# Side-chain replacements in a minibinder against a DUF982 domain-containing protein

The binder covers a helical face of the target, a DUF982 domain-containing protein, along with a loop near its C-terminus. This surface mixes hydrophobic side chains with amides and charges. All structures and binding outcomes here come from computation rather than measurement.

Target sequence: MRHPAIFPIHHDDPRPDHEQKQAALGYLNQAWAEARLDGVDGDCLAQASLFAALAELVSTYGEDAVAKFTEGFAARVRNGEFSLALARQ

Starting binder, 90 residues: SDEEAFREDLERLERMAEEAETEDEYDLILMKYSAGMIKIVDLIADIKKGKRGLSEEEAREEIRRLLELWREYKERSEEVKEMYARKARQ

In silico complex, binder last:
């Protein structure tokens, strides 16, 4: 029923999903470092990143799916999933 | 201290990796390593801009320690990627 790929292999050989995620983390870390060291404010970078991520997910899955996906985010934030135990100014 | 917090985070992530069984668990661990590396870069950027009130010598020494932590995060995340790759070959 579901197909892993729409385009034939002769066009692209998609890497396994976990390799795609690992590559994405690498690119995002690099972009973050470049921007921060160039003087881009971290809060601005975070807000731009969040918007871009949500827009991409909505484009892929639709508003209803993404809204449902994000319903648990407040609890995950309060539970410390995204926290390091650091004092920040 | 910031260094103590990063080392506690590294210990926590290492324990999580030892217990991980699913792809989602490995993905989360790798994202958390990445988030720690982002925070380290944030601190380095702040120090370079003079936002931490450090002397030039203090700043250089603190950046050296942060780079060492950054390398530890990277090394540990690469080990987790290798564990993940081995399981994915099942």
């Amino acid at each position: 029923m579901r197909h892993p790929a729409i385009f034939p292999i002769h066009h692209d050989d998609p890497r396994p999903d976990h390799e795609q995620k690992q590559a994405a983390l690498g690119y995002l870390n690099q972009a973050w470092a470049e921007a921060r060291l160039d003087g881009v404010d971290g809060d601005c970078l975070a807000q731009a990143s969040l918007f871009a991520a949500l827009a991409e997910l909505v484009s892929t899955y639709g508003e209803d799916a993404v809204a449902k996906f994000t319903e648990g985010f407040a609890a995950r934030v309060r539970n410390g999933e995204f926290s390091l135990a650091l004092a920040r100014q | 201290s910031d260094e103590e917090a990063f080392r506690e985070d590294l210990e926590r992530l290492e324990r999580m990796a030892e217990e991980a069984e699913t792809e989602d668990e490995y993905d989360l661990i790798l994202m958390k390593y990445s988030a720690g590396m982002i925070k380290i870069v944030d601190l380095i950027a702040d120090i370079k801009k003079g936002k931490r009130g450090l002397s030039e010598e203090e700043a250089r020494e603190e950046i050296r320690r942060l780079l060492e932590l950054w390398r530890e995060y990277k090394e540990r995340s690469e080990e987790v990627k290798e564990m993940y790759a081995r399981k994915a070959r099942q």

The binder's second helix runs along the target from Lys21 to Arg36 and also meets the target loop around Glu81 and Leu84. Its first helix reaches the same loop, while its third lies against target His18 and Gln22. Each variant is made from, and compared with, the incumbent, the best design so far.

## Ile38Gln

Ile38Gln is predicted to strengthen binding. In the binder's second helix, glutamine rests against target Trp32 as isoleucine does, and the backbone of binder Ser34 gains a hydrogen bond to target Asn29. The unbranched, polar side chain may let the helices settle together more favorably. This variant becomes the incumbent.

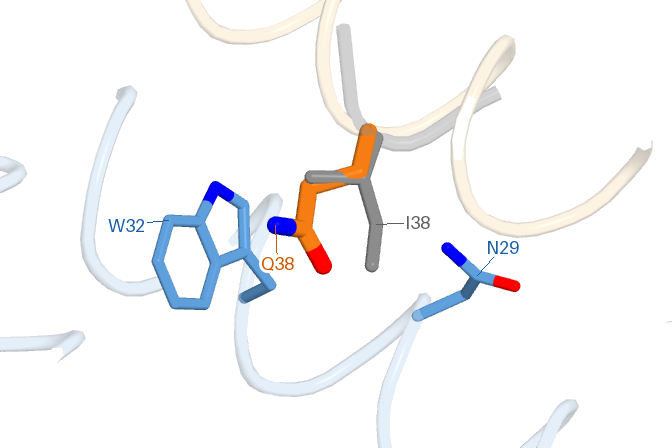
Ile38Gln with target Asn29 and Trp32; in close-ups the old side chain is gray, the new one orange and target residues blue. Each close-up shows one of several predicted models, with close polar atoms joined by dashes; the discussion ignores those that don't recur across predictions.

## Tyr73Val

Tyr73Val leaves computed binding about the same. The third helix gives up a glancing contact with target Leu84, while binder Asp9 gains a hydrogen bond to the backbone of target Ala85 and binder Val41 meets target Leu37. The tyrosine appears to contribute little, and the incumbent stays.

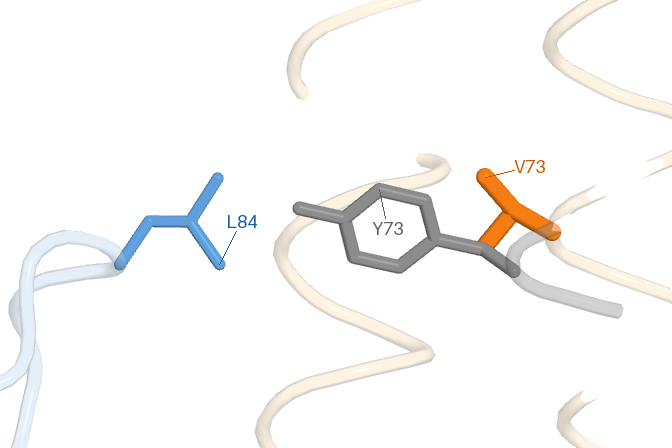
Tyr73Val with target Leu84.

## Ser34Asn + Tyr84Phe

Ser34Asn + Tyr84Phe is predicted to be tolerated, without a gain, and is not kept. Binder position 34 trades its hydrogen bonds to target Asn29 for packing against target Leu25. In the third helix, phenylalanine preserves the contact with target His18, suggesting that this packing does not need the hydroxyl.

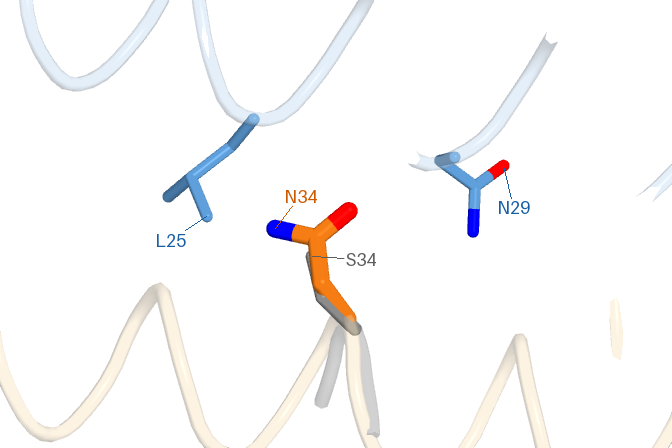
Ser34Asn with target Leu25 and Asn29.

## Gln38Met

With Gln38Met, computed binding holds level. Methionine keeps the contact with target Trp32 and extends to target Leu28 and Asn29, but the broader packing brings no evident benefit. Glutamine stays, although this tie suggests that its advantage over isoleucine comes from shape or flexibility more than polarity.

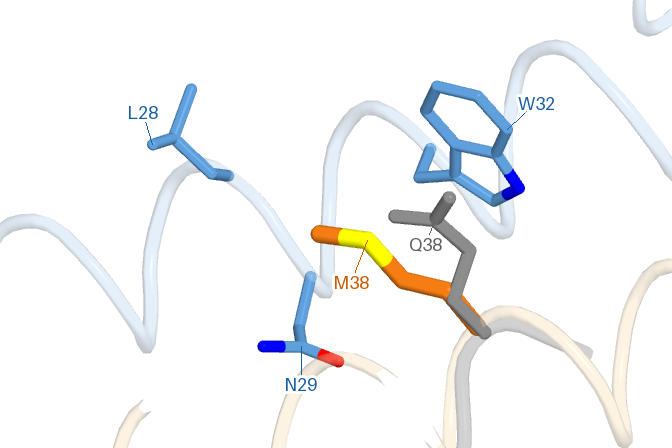
Gln38Met with target Leu28, Asn29 and Trp32.

## Met31Val + Ser34Asn

Met31Val + Ser34Asn is expected to hurt binding and is set aside. In the second helix, Val31 still meets target Leu25, but Asn34 loses serine's hydrogen bonds and only grazes target Leu25 and Asn29. The binder shifts, its Asp9 and Lys32 gaining hydrogen bonds to the target loop's backbone. Since Asn34 is tolerated alongside Phe84, the short, branched valine or this particular combination may be responsible.

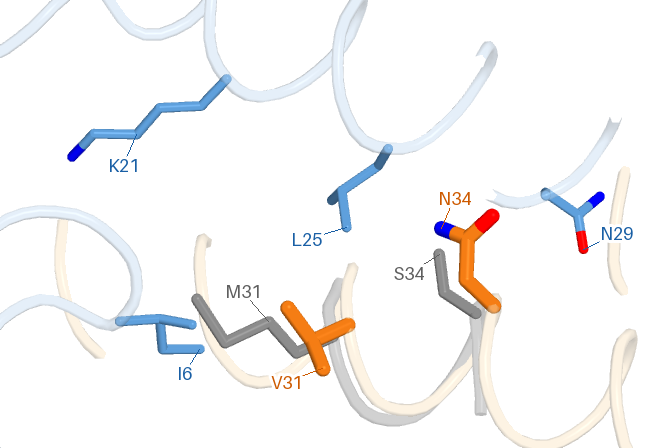
Met31Val + Ser34Asn with target Ile6, Lys21, Leu25 and Asn29.

## Asp42Trp

Asp42Trp is predicted to be severely damaging. The second-helix aspartate forms a hydrogen bond with target Trp32 and a salt bridge with target Arg36; with tryptophan, the binder cannot be placed reliably. A bulky, neutral ring probably both forfeits these interactions and crowds the site. Asp42 stays.

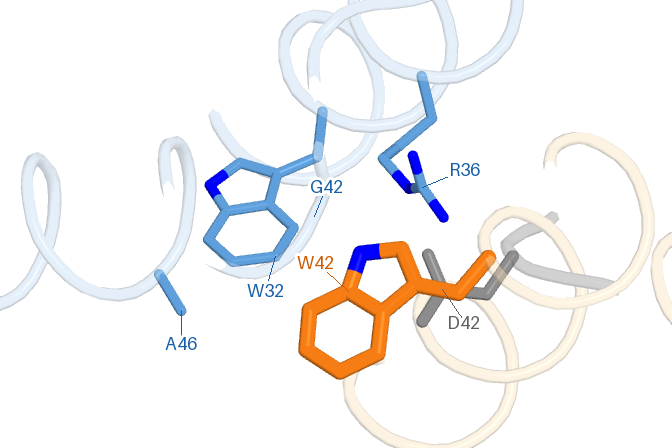
Asp42Trp with target Trp32, Arg36, Gly42 and Ala46.

## Asp9Val + Met31Glu

With Asp9Val + Met31Glu, computed binding goes up, and both are carried forward. First-helix position 9 moves from target Leu84 to Leu86, while binder Glu31 retains methionine's contact with target Leu25. Binder Phe6 gains contact with target Leu86, binder Ala35 takes over from Lys39 against target Leu84, and binder Lys32 adds a hydrogen bond to the backbone of target Ser83. Valine plausibly suits the loop's leucines better than a charge does, but neither replacement is tested alone.

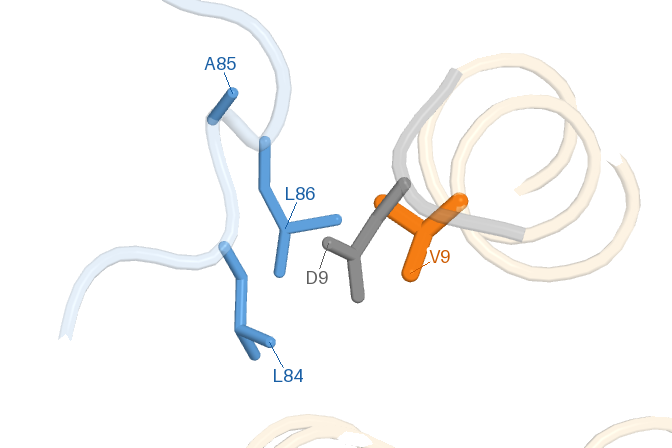
Asp9Val with target Leu84, Ala85 and Leu86.

## Tyr84Asn

Tyr84Asn is predicted to weaken binding, so tyrosine stays. Its ring lies against target His18, whereas asparagine only brushes target His18 and Gln22. Binder Ala5, Phe6 and Ala35 also lose their packing against the target loop. Given the earlier tolerance of phenylalanine, the missing ring is a likely cause.

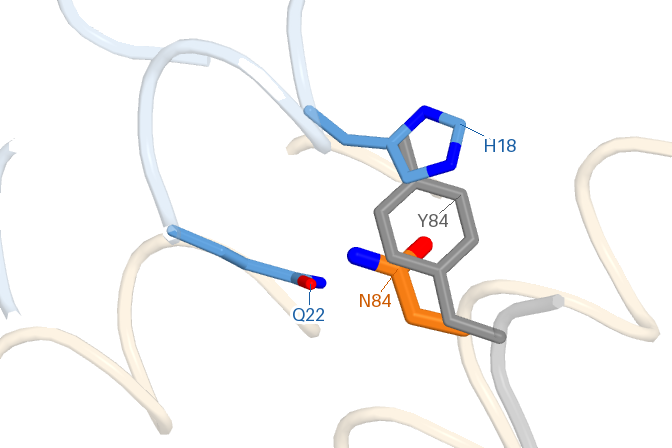
Tyr84Asn with target His18 and Gln22.

## Lys49Gln

Lys49Gln is expected to help binding and joins the incumbent. At the end of the second helix, lysine touches target Gly39 and hydrogen-bonds to its backbone, but also holds a positive charge near target Arg36. Glutamine only skims both residues, and binder Phe6 loses contact with target Leu86. Relief of charge repulsion seems to outweigh these losses.

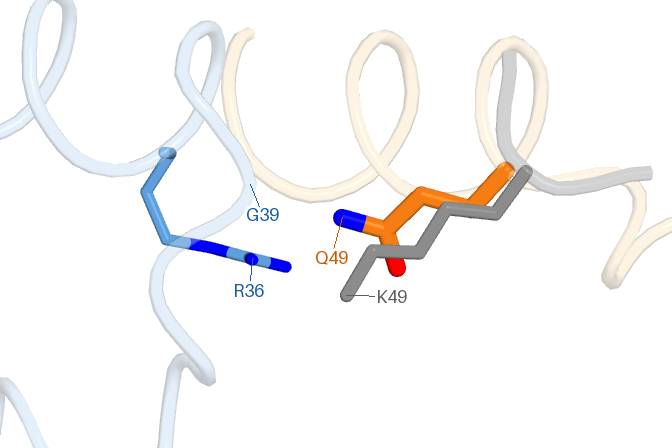
Lys49Gln with target Arg36 and Gly39.

## Asp27Leu + Glu31Phe + Val41Met

With Asp27Leu + Glu31Phe + Val41Met, computed binding goes down sharply, and none is kept. Along the second helix, Leu27 replaces the salt bridge to target Lys21 with simple packing, Phe31 still meets target Leu25, and Met41 still meets target Ala33 and Leu37. Binder Leu30 loses target Gln22, and new contacts from binder Ser34, Lys48 and Lys81 do not compensate. Either the lost charge pair or the added bulk could be responsible.

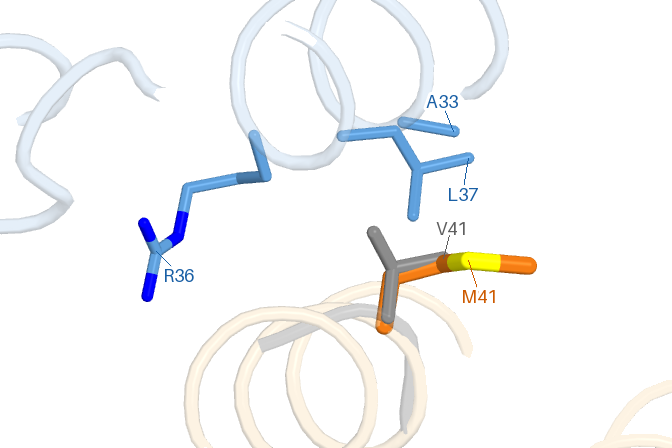
Val41Met with target Ala33, Arg36 and Leu37.

## Ala88Phe

Ala88Phe makes no clear difference to computed binding, and the incumbent stands. Near the end of the third helix, alanine grazes target His18, while phenylalanine finds no lasting partner. Binder Glu23 and Asp27 now lie against target His18, with Asp27 also forming a hydrogen bond, yet no advantage follows.

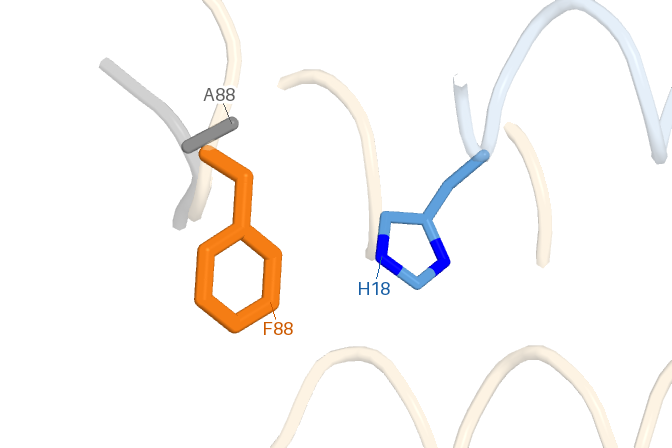
Ala88Phe with target His18.

## Glu3Val

Glu3Val is predicted to be neutral and is not adopted. Neither side chain at this first-helix position makes a persistent contact with the target, which probably explains why removing the charge matters so little.

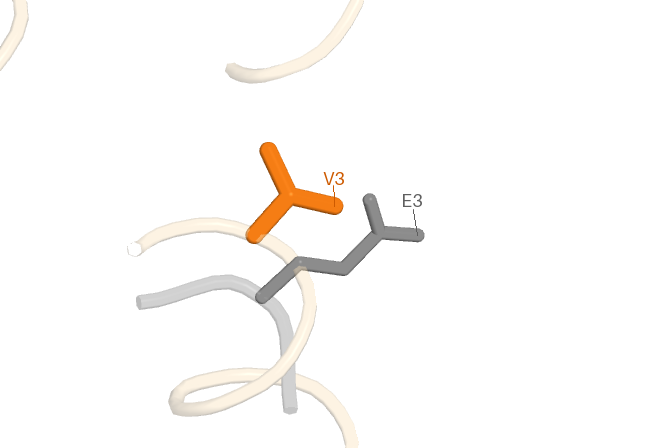
Glu3Val, with no target residue close enough to draw.

## Leu30Tyr + Gly36Met

Leu30Tyr + Gly36Met is predicted to weaken binding greatly and is dropped. In the second helix, Tyr30 keeps leucine's packing against target Gln22 and adds a hydrogen bond. Binder Met36 presses against target Leu84 and Leu86, where glycine scarcely reaches Leu84. Although binder Phe6 and Glu23 also gain contacts, binder Val9 loses target Leu84, and binder Lys32 loses hydrogen bonds to the backbone of target Gly80 and Glu81. Methionine may displace the loop, but its effect is not isolated.

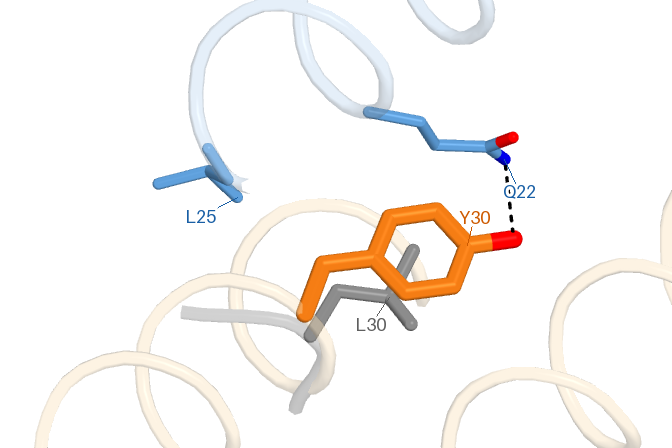
Leu30Tyr with target Gln22 and Leu25.

## Phe6Leu + Leu30Phe + Ala88Phe

Phe6Leu + Leu30Phe + Ala88Phe is predicted to be advantageous and becomes the incumbent. Binder Leu6 lightly touches target Leu84, where phenylalanine has no stable contact, and binder Phe30 keeps the packing against target Gln22. Binder Phe88 again lacks a partner, and binder Lys32 loses its hydrogen bond to target Gly80.

Binder Glu23 and Asp27 engage target His18, but they also do so with Ala88Phe alone, without benefit. That points toward Leu6, Phe30 or the combination, perhaps through a broader ring surface against target Gln22.

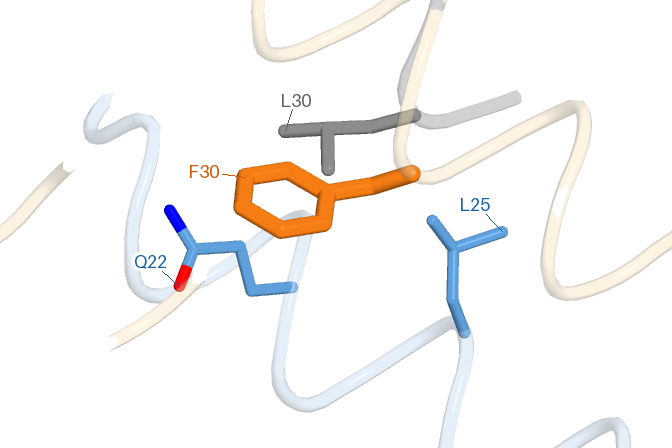
Leu30Phe with target Gln22 and Leu25.

## Trp70Tyr

Trp70Tyr is expected neither to help nor to hurt. It exchanges aromatic side chains at a third-helix position where neither consistently reaches the target. The incumbent keeps tryptophan.

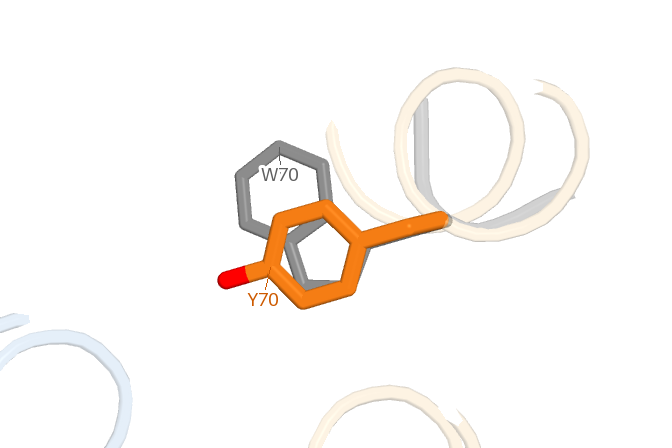
Trp70Tyr, with no target residue near enough to show.

## Glu3Val on the updated incumbent

In this background, Glu3Val again leaves computed binding essentially unchanged. Binder position 3 still has no regular contact with the target as either residue, and glutamate remains.

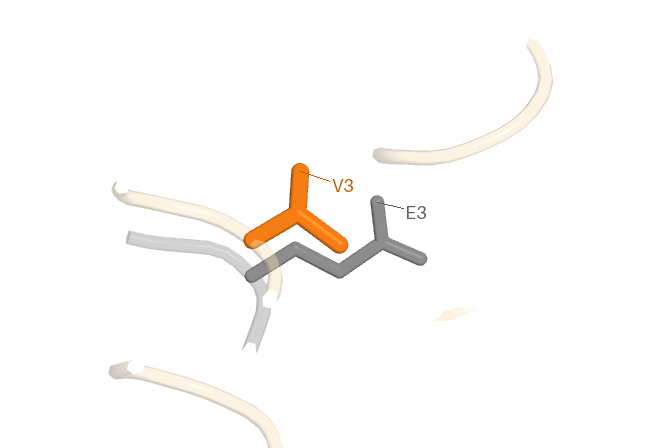
Glu3Val, with no target residue within drawing range.

## The resulting design

The best design carries Phe6Leu + Asp9Val + Leu30Phe + Met31Glu + Ile38Gln + Lys49Gln + Ala88Phe. Its computed binding is far better than that of the start, and its interface is predicted with confidence.

Final binder: SDEEALREVLERLERMAEEAETEDEYDLIFEKYSAGMQKIVDLIADIKQGKRGLSEEEAREEIRRLLELWREYKERSEEVKEMYARKFRQ

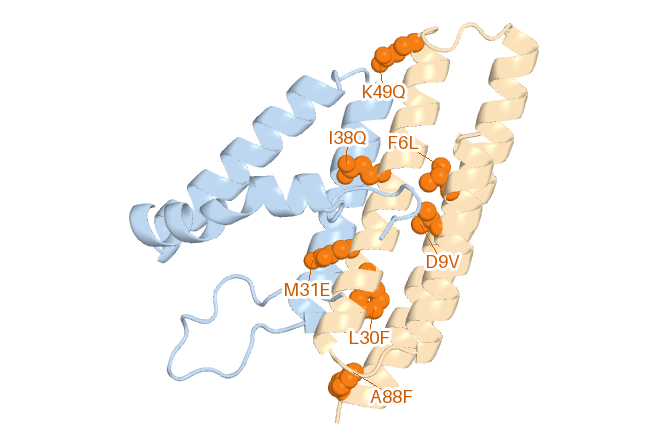
The whole final complex, with the target pale blue, the binder pale orange and side chains that differ from the start as orange spheres.

## What this target wants from a binder

The predictions favor a central binder helix with acidic side chains facing the target's positive charges: Asp27 opposite target Lys21, and Asp42 and Asp46 opposite target Arg36. Nearby, neutral glutamine is preferred to lysine at binder position 49. Between these sites, long, unbranched side chains do well, with glutamine or methionine at 38 against target Trp32 and glutamate at 31 against target Leu25. Binder Ser34 hydrogen-bonds to target Asn29, though one variant loses this without a net cost.

At the target loop, the favored arrangement places small hydrophobic residues, binder Val9 and Ala35, against target Leu84, while binder Lys32 hydrogen-bonds to the loop backbone. Aromatic rings at binder positions 30 and 84 cover target Gln22 and His18, respectively.

The predictions argue against tryptophan at binder position 42 and a small polar residue at 84. Less certainly, because these replacements come in combinations, they disfavor valine at 31, added bulk at 36 and loss of the acid at 27. Extra contacts alone do not reliably improve computed binding; matching charge and fitting the available space appear to matter more.